# A minibinder against a Nonomuraea LytR family regulator

The starting design is a 69-residue minibinder that lays its third strand alongside a strand of its target, a LytR family transcriptional regulator from Nonomuraea. All structures and binding effects described here are computed, not measured.

Target sequence: MLATAGSLILLVACAGAAQRVINGQGLLPYEMLEVEPGALREVSSIGTVVARNTVRLLDDHTVQVINLLIMDVGAPSFGNASAAARTALEGRGWVRSGSSYDDLIHMESPQWAFTSLTITPIRKLAGYGAEVADSVMKSPKADAYLLIDVTPFR

Starting design: MSLEEAAEKILAENPEVKEAFVVRLPSTGELKVAVTMKDGSVQVAKNYDDLQLLIADAVKNGHPGSVVR

In silico complex, binder last:
């Protein structure tokens, strides 16, 4: 999404990373990075998004808009679900990148510049300071849900 | 000001905030201050000033799914 109505000074106001300058009472320009909607649709297509949230992280004059997707991929456990999701995303061109652990998979896509994702258990949601409805967290399926964070970087 | 004091002040000053707290980022180990907005979204920054800037932007410009003021 581009900047809303009004330019930086003249009022009122962001694919790949859309940029938007924050023009509150301070005049410090901040870059806003957002994930391409197409990338979010592609990731969402591997299963059912049962909940989502958004985290805006400001660091070093850059705001990353992080998309948190709680996914049900129809698997009976986290291990089976994460393996299925990895396979599905690899089929869409995503490639494992960086360090990975048993309960954390990092991937990037050549199609979506400056976009990465991680796959973790839903208990990791607290590490983002985020929450979703109790019905999701208390579901009998919760142990097989995935938390997929889709993050713009740079 | 400590990050805990920043969270307390942010919560007291901003009616759009549901909860404020300190988090540790897994990737860097850095402590940050964070808020959950009443619409459920989250803002995270390194200190009070940056977090207040994010909140003000969210209120003024409307976060996706937010009501414009």
């Amino acid at each position: 999404m581009l900047a809303t109505a009004g330019s930086l000074i003249l009022l009122v106001a962001c694919a790949g990373a859309a940029q938007r300058v924050i023009n509150g009472q301070g005049l410090l320009p901040y870059e806003m990075l957002e994930v391409e909607p197409g990338a979010l649709r592609e990731v969402s297509s591997i299963g059912t998004v049962v909940a989502r949230n958004t985290v805006r992280l400001l660091d070093d004059h850059t705001v990353q808009v992080i998309n948190l997707l709680i996914m049900d991929v129809g698997a009976p456990s986290f291990g089976n679900a994460s393996a299925a999701a990895r396979t599905a995303l690899e089929g869409r061109g995503w490639v494992r990148s960086g360090s990975s652990y048993d309960d954390l998979i990092h991937m990037e896509s050549p199609q979506w510049a400056f976009t990465s994702l991680t796959i973790t258990p839903i208990r990791k949601l607290a590490g983002y300071g985020a929450e979703v409805a109790d019905s999701v967290m208390k579901s009998p399926k919760a142990d097989a849900y995935l938390l997929i964070d889709v993050t713009p970087f740079r | 000001m400590s990050l805990e004091e920043a969270a307390e002040k942010i919560l007291a000053e901003n009616p759009e905030v549901k909860e404020a707290f300190v988090v540790r980022l897994p990737s860097t180990g850095e402590l940050k201050v964070a808020v959950t907005m009443k619409d459920g979204s989250v803002q995270v920054a390194k200190n009070y000033d940056d977090l207040q800037l994010l909140i003000a932007d969210a209120v003024k410009n409307g976060h996706p799914g937010s009501v414009v003021r």

Binder V42 and V44 pair with target T54, R56 and L58 through backbone hydrogen bonds. On one side, the binder's second helix covers target I22, Y30, L58 and V63, and its D57 forms a salt bridge with target R56. On the other, its first two strands reach target L57, D59, G129 and E131.

Each round mutates the current lead, the best design so far, and is judged against it. Mutations always refer to the binder.

## The flanks of the paired strand

Round 1 introduces Q43Y/L53K/H63F, and predicted affinity increases. Binder Y43 lies against target R56 without the glutamine's hydrogen bond, while binder K53 trades packing on target Y30 for a backbone hydrogen bond. Where histidine only grazed target R56, binder F63 rests on it and on target N23 and M32. The binder shifts, bringing its L25 and P26 onto the target's K124 to Y128 helix and losing its charged contacts with target D59. Aromatic cover for the arginine may help, but no mutation is isolated. All three carry forward.

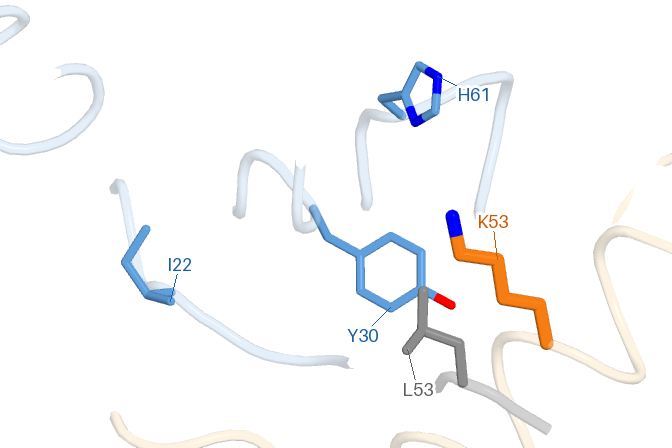
L53K beside target I22, Y30 and H61, with the old side chain gray, the new one orange and target residues blue. Each close-up shows one of several predicted models, with close polar atoms joined by dashes; the description keeps to bonds found in a majority of the models.

Round 2, L25K/T36S/F63I, leaves predicted binding about the same. In a different pose, binder residue 25 leaves target Y128 for M32 and a salt bridge with E34. Binder S36 only brushes the target, and I63 has no stable contact. Gains may offset losses, and the lead stays.

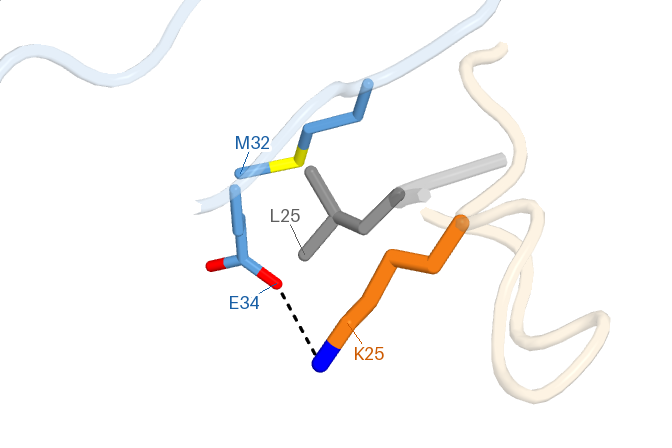
L25K with target M32 and E34, the old binder overlaid on the new pose.

With P26I/D57T in round 3, the calculation shows no real preference. Binder residue 26 moves from the target helix to target E31 and L33, pairing its backbone with M32, while binder T57 loses the aspartate's contact with target Y30. This different pose is not carried forward.

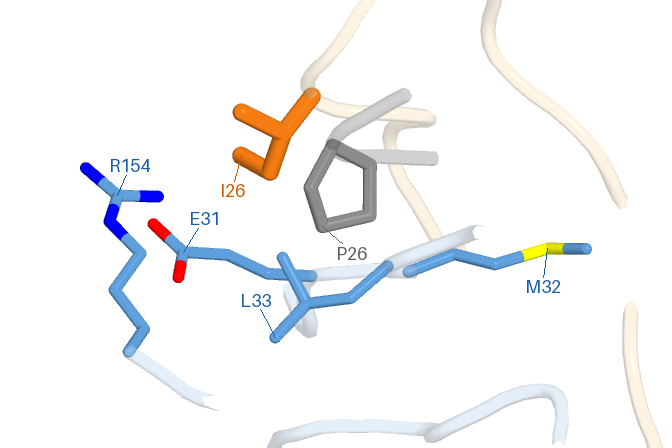
P26I with target E31, M32, L33 and R154, the old binder overlaid on the new pose.

Round 4 tests N61Q, and predicted affinity is essentially unchanged. The asparagine skims target Q25 and the longer glutamine skims target L27, so neither amide appears to contribute much here. The lead keeps N61.

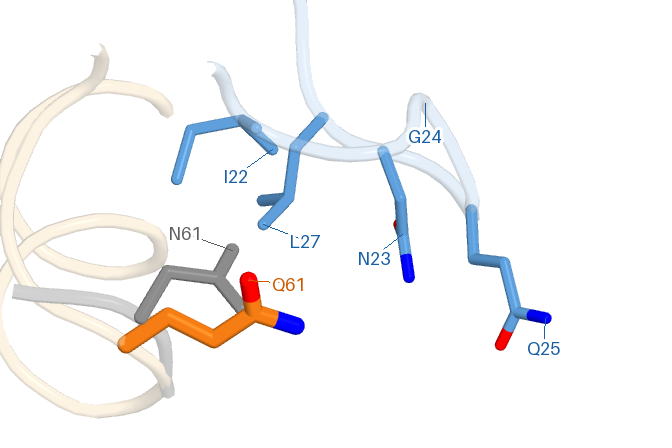
N61Q near target I22, N23, G24, Q25 and L27.

## The binder's sheet and its surroundings

Round 5 brings V23T/V44F, and predicted binding is much weaker. Binder T23 replaces packing on target G127 with a hydrogen bond to its backbone. Binder F44 keeps the strand pairing and the contacts with target V55 and L57, and also reaches target Y128. Polar contacts are gained elsewhere too, so the contacts alone do not explain the loss. Crowding by the ring or burial of the hydroxyl could be responsible.

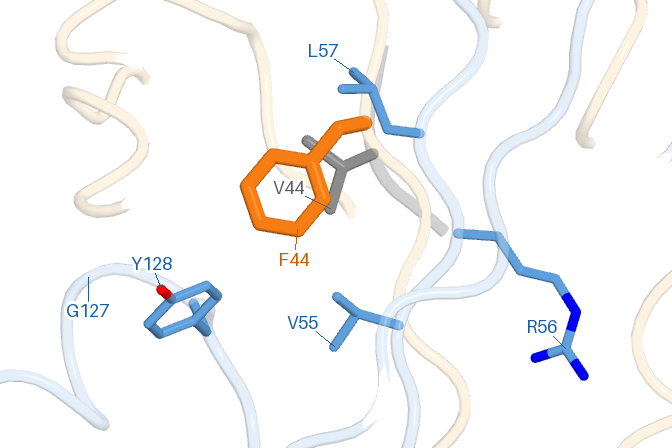
V44F among target V55, R56, L57, G127 and Y128.

In round 6, P26I/F63R leaves the modelled interaction about level, and the lead stands. Binder R63 gives up the phenylalanine's contacts, and binder I26 again settles on target E31, M32 and L33. Since round 3 shares P26I, the alternative pose may arise because isoleucine, unlike proline, has a backbone NH available for pairing.

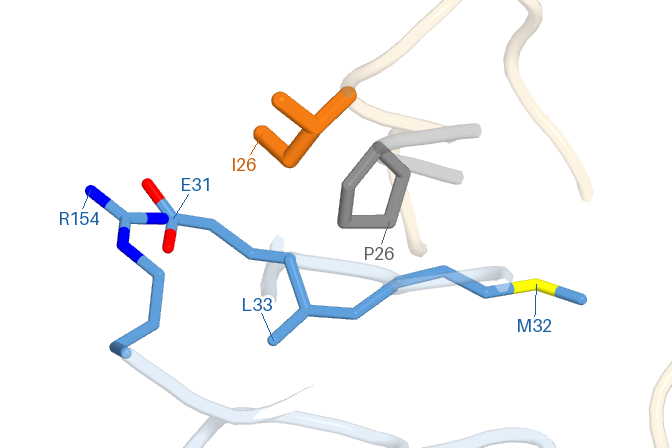
P26I beside target E31, M32, L33 and R154, with the old binder superimposed on the new pose.

Round 7's V42H/Y43Q/L54I is strongly disfavored by the calculation. In the lead, these binder residues cover target V55 and G129, R56, and L58 respectively. The variant cannot be placed reliably, so its contacts are unknown. A larger, polar histidine may disturb the paired strand, though the other mutations could matter as much.

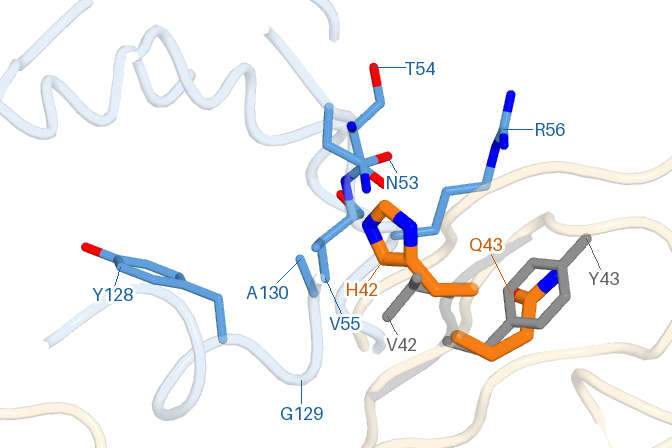
V42H and Y43Q overlaid on the earlier pose, near target N53 to R56 and Y128 to A130.

K32M/Y43R/A45Q follows in round 8, and predicted affinity decreases sharply. Again no dependable pose emerges. In the lead, binder K32 leans on target L57, binder Y43 covers target R56, and binder A45 sits at the edge of target L57 and L58. An arginine facing target R56 could be repelled, and the glutamine may lack room.

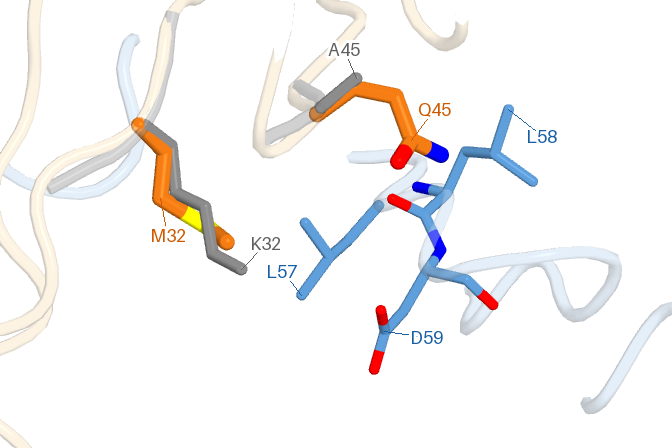
A45Q and K32M overlaid on the earlier pose, near target L57, L58 and D59.

Round 9 tries R24E/K32R/F63Y, and the modelled interaction gets much weaker. Binder residue 24 remains peripheral, but R32 loses the lysine's packing on target L57, and binder Y63 retains only a glancing contact with target R56. Binder L25 and S27 also release target Y128 and T118. Looser packing on both flanks is a plausible cause.

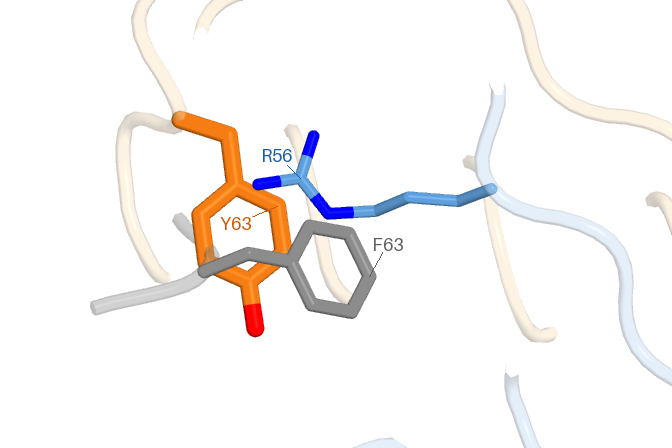
F63Y with target R56, the old binder overlaid on the new pose.

For L25S/L54Y in round 10, predicted binding is far weaker. The pose changes: binder S25 hydrogen-bonds to target E34 instead of covering target Y128, and binder Y54 finds no lasting partner where leucine met target L58. A small polar contact probably cannot repay the lost hydrophobic packing.

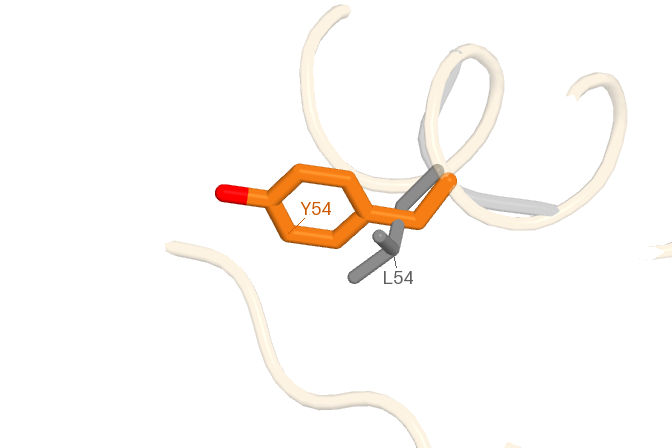
L54Y, with the old binder overlaid on the new pose and no target residue near enough to draw.

Round 11 makes A45M/S66Q, and predicted affinity decreases. Binder M45 presses on target L58, which alanine hardly reached, while binder Q66 loses the serine's faint contact with target R56. The binder shifts, bringing its D57 against target P29. The methionine may gain its contact by displacing a better arrangement.

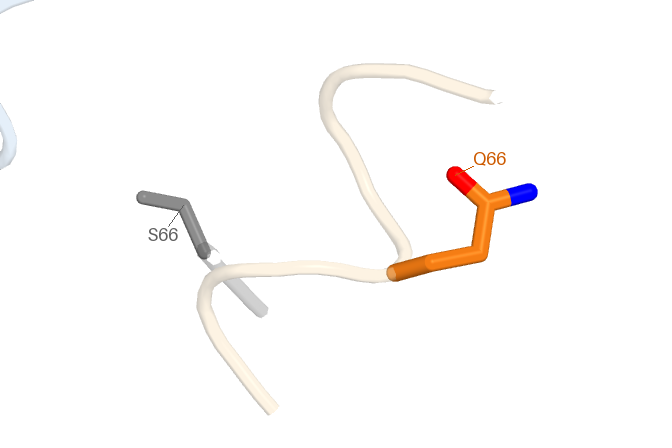
S66Q, with the old binder overlaid on the new pose and no target residue within drawing range.

E19S/R24T/P64I, in round 12, makes little difference to predicted binding and is not kept. Binder residues 24 and 64 have little or no target contact before or after. E19S removes a negative charge near target E131, but relieving that repulsion brings no evident benefit in this combination.

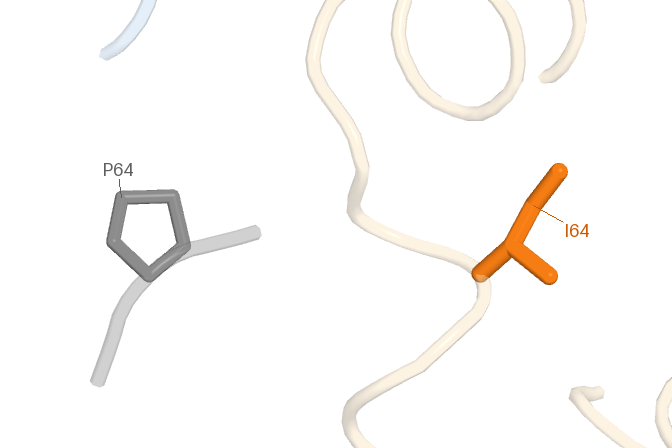
P64I, with the old binder overlaid on the new pose and no target residue close enough to show.

## The second helix and the first strand

Round 13 tests D57L alone, and predicted binding is stronger. Both side chains lie against target Y30, but leucine does so without a charge, which probably makes it easier to bury beside the ring. Binder L54 also gains target V63, and binder N61 gains target I22. This becomes the current lead.

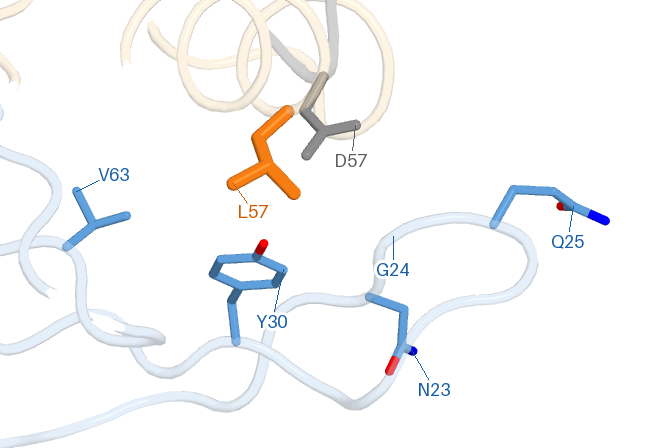
D57L among target N23, G24, Q25, Y30 and V63.

With Y43W/L57E in round 14, predicted affinity falls steeply. Binder W43 stays on target R56 and extends to target V63, while binder E57 still meets target Y30. The pose shifts, and both contacts gained in round 13 disappear. The restored charge may be costly, and the tryptophan may compete with binder L54 for target V63.

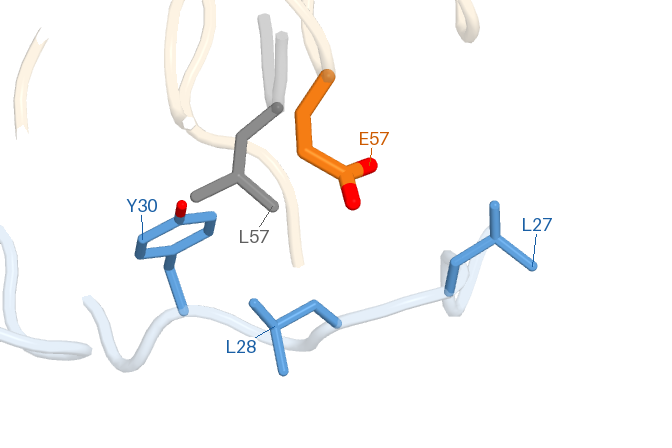
L57E with target L27, L28 and Y30, the old binder overlaid on the new pose.

Round 15, A45L/L54F, is heavily disfavored by the calculation. Binder L45 now packs against target L58, while binder F54 keeps that residue but exchanges target L57 and V63 for Y30. The shifted pose even adds a backbone hydrogen bond between binder K46 and target L58. The added bulk seems to spoil the fit despite these new contacts.

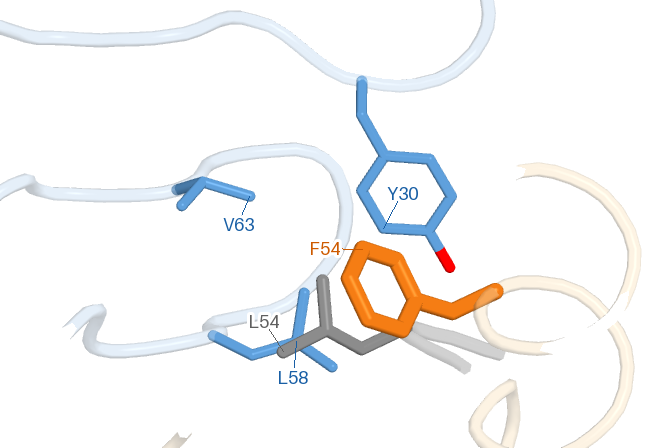
L54F with target Y30, L58 and V63, the old binder overlaid on the new pose.

Round 16 brings L25F/A34G, and the modelled interaction gets stronger. Binder F25 keeps the leucine's contact with target Y128 and adds target I66, while binder S27 gains a hydrogen bond to target D149. The ring plausibly fills this hydrophobic patch better. Binder residue 34 has no stable target contact in either form, but an indirect contribution cannot be excluded. Both mutations join the lead.

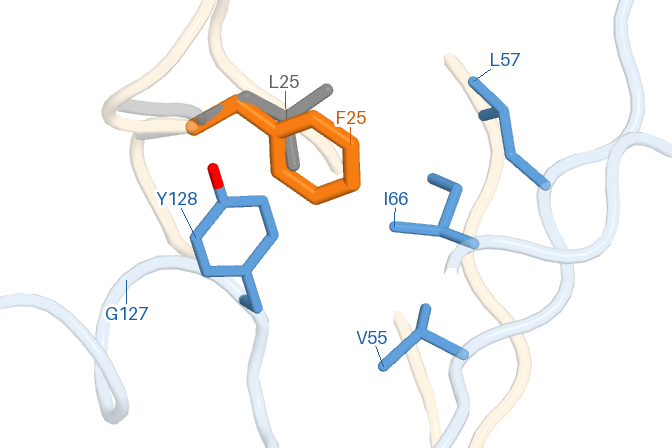
L25F among target V55, L57, I66, G127 and Y128.

In round 17, L57E on its own weakens predicted binding. The binder's leucine nestles against target I22, G24 and Y30, whereas glutamate merely grazes target L27. Together with round 13, this suggests that the site prefers a nonpolar side chain to an acidic one.

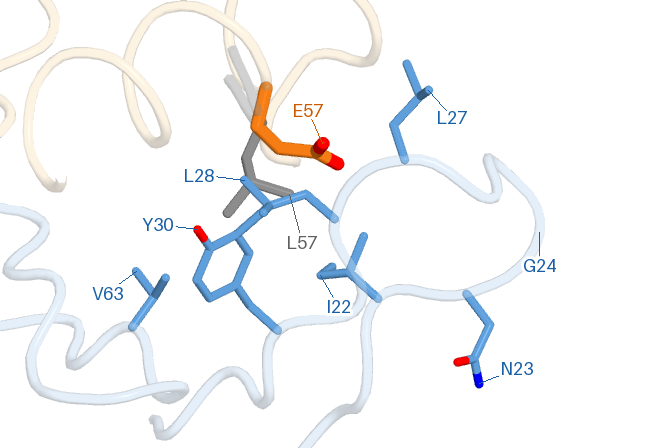
L57E near target I22, G24, L27, Y30 and V63.

Round 18 combines F21H/A45L, and predicted affinity decreases greatly. Binder H21 loses the phenylalanine's seat on target G129, and binder L45 scarcely reaches target L58. The shifted binder gains a salt bridge from its K46 to target D59, but loses its contacts with target D149 and V63. Either a more polar ring over the glycine or extra bulk in the strand could be at fault.

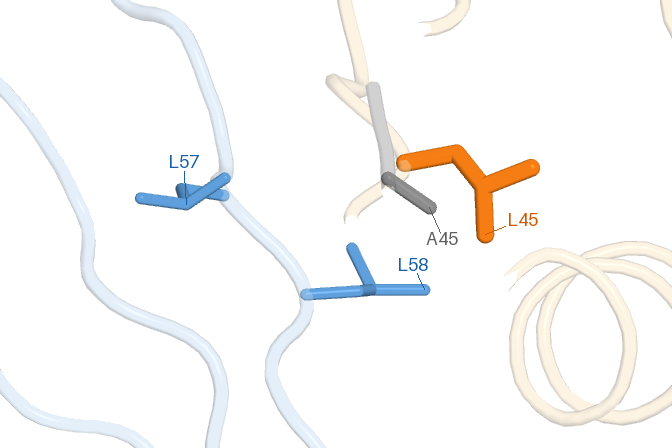
A45L beside target L57 and L58.

## The interface as a whole

The best design is the lead from round 16, carrying L25F/A34G/Q43Y/L53K/D57L/H63F. Its predicted binding is far stronger than the starting design's, and its interface is modelled with confidence.

Final design: MSLEEAAEKILAENPEVKEAFVVRFPSTGELKVGVTMKDGSVYVAKNYDDLQKLIALAVKNGFPGSVVR

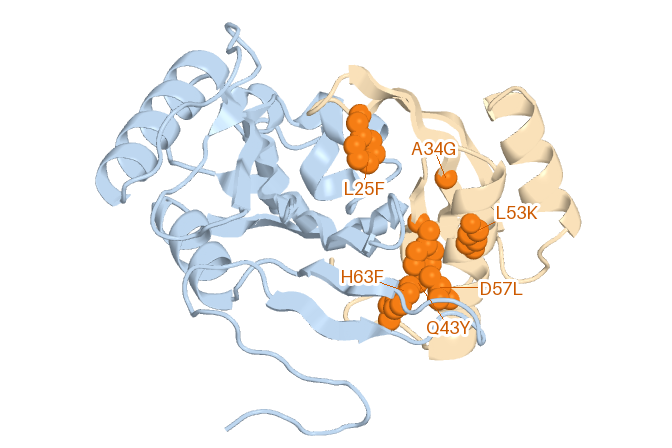
The final complex, with the target pale blue, the binder pale orange and side chains that differ from the start as orange spheres.

The predictions favor a binder that pairs a strand with target R56 and L58 and packs nonpolar side chains on both sides of it. Along that strand, the favored design has compact valines at binder positions 42 and 44, tyrosine at 43 over target R56, and alanine at 45. On the sheet side, binder F21 and V23 cover target G129 and G127, binder F25 meets target I66 and Y128, and binder P26 rests on the target helix. On the helix side, binder L54 fits target L58 and V63, binder L57 covers target I22, G24 and Y30, and binder F63 lies on target I22, M32 and R56.

The clearest predicted preference is for leucine over an acidic residue at binder position 57, since single mutations support it in both directions. The calculations also disfavor every variant that enlarges binder position 42, 44 or 45, replaces L54, or makes 21 or 23 more polar, although each of those changes comes with other mutations. They favor preserving the fit of the paired strand and its hydrophobic flanks over gaining a hydrogen bond or salt bridge at its expense.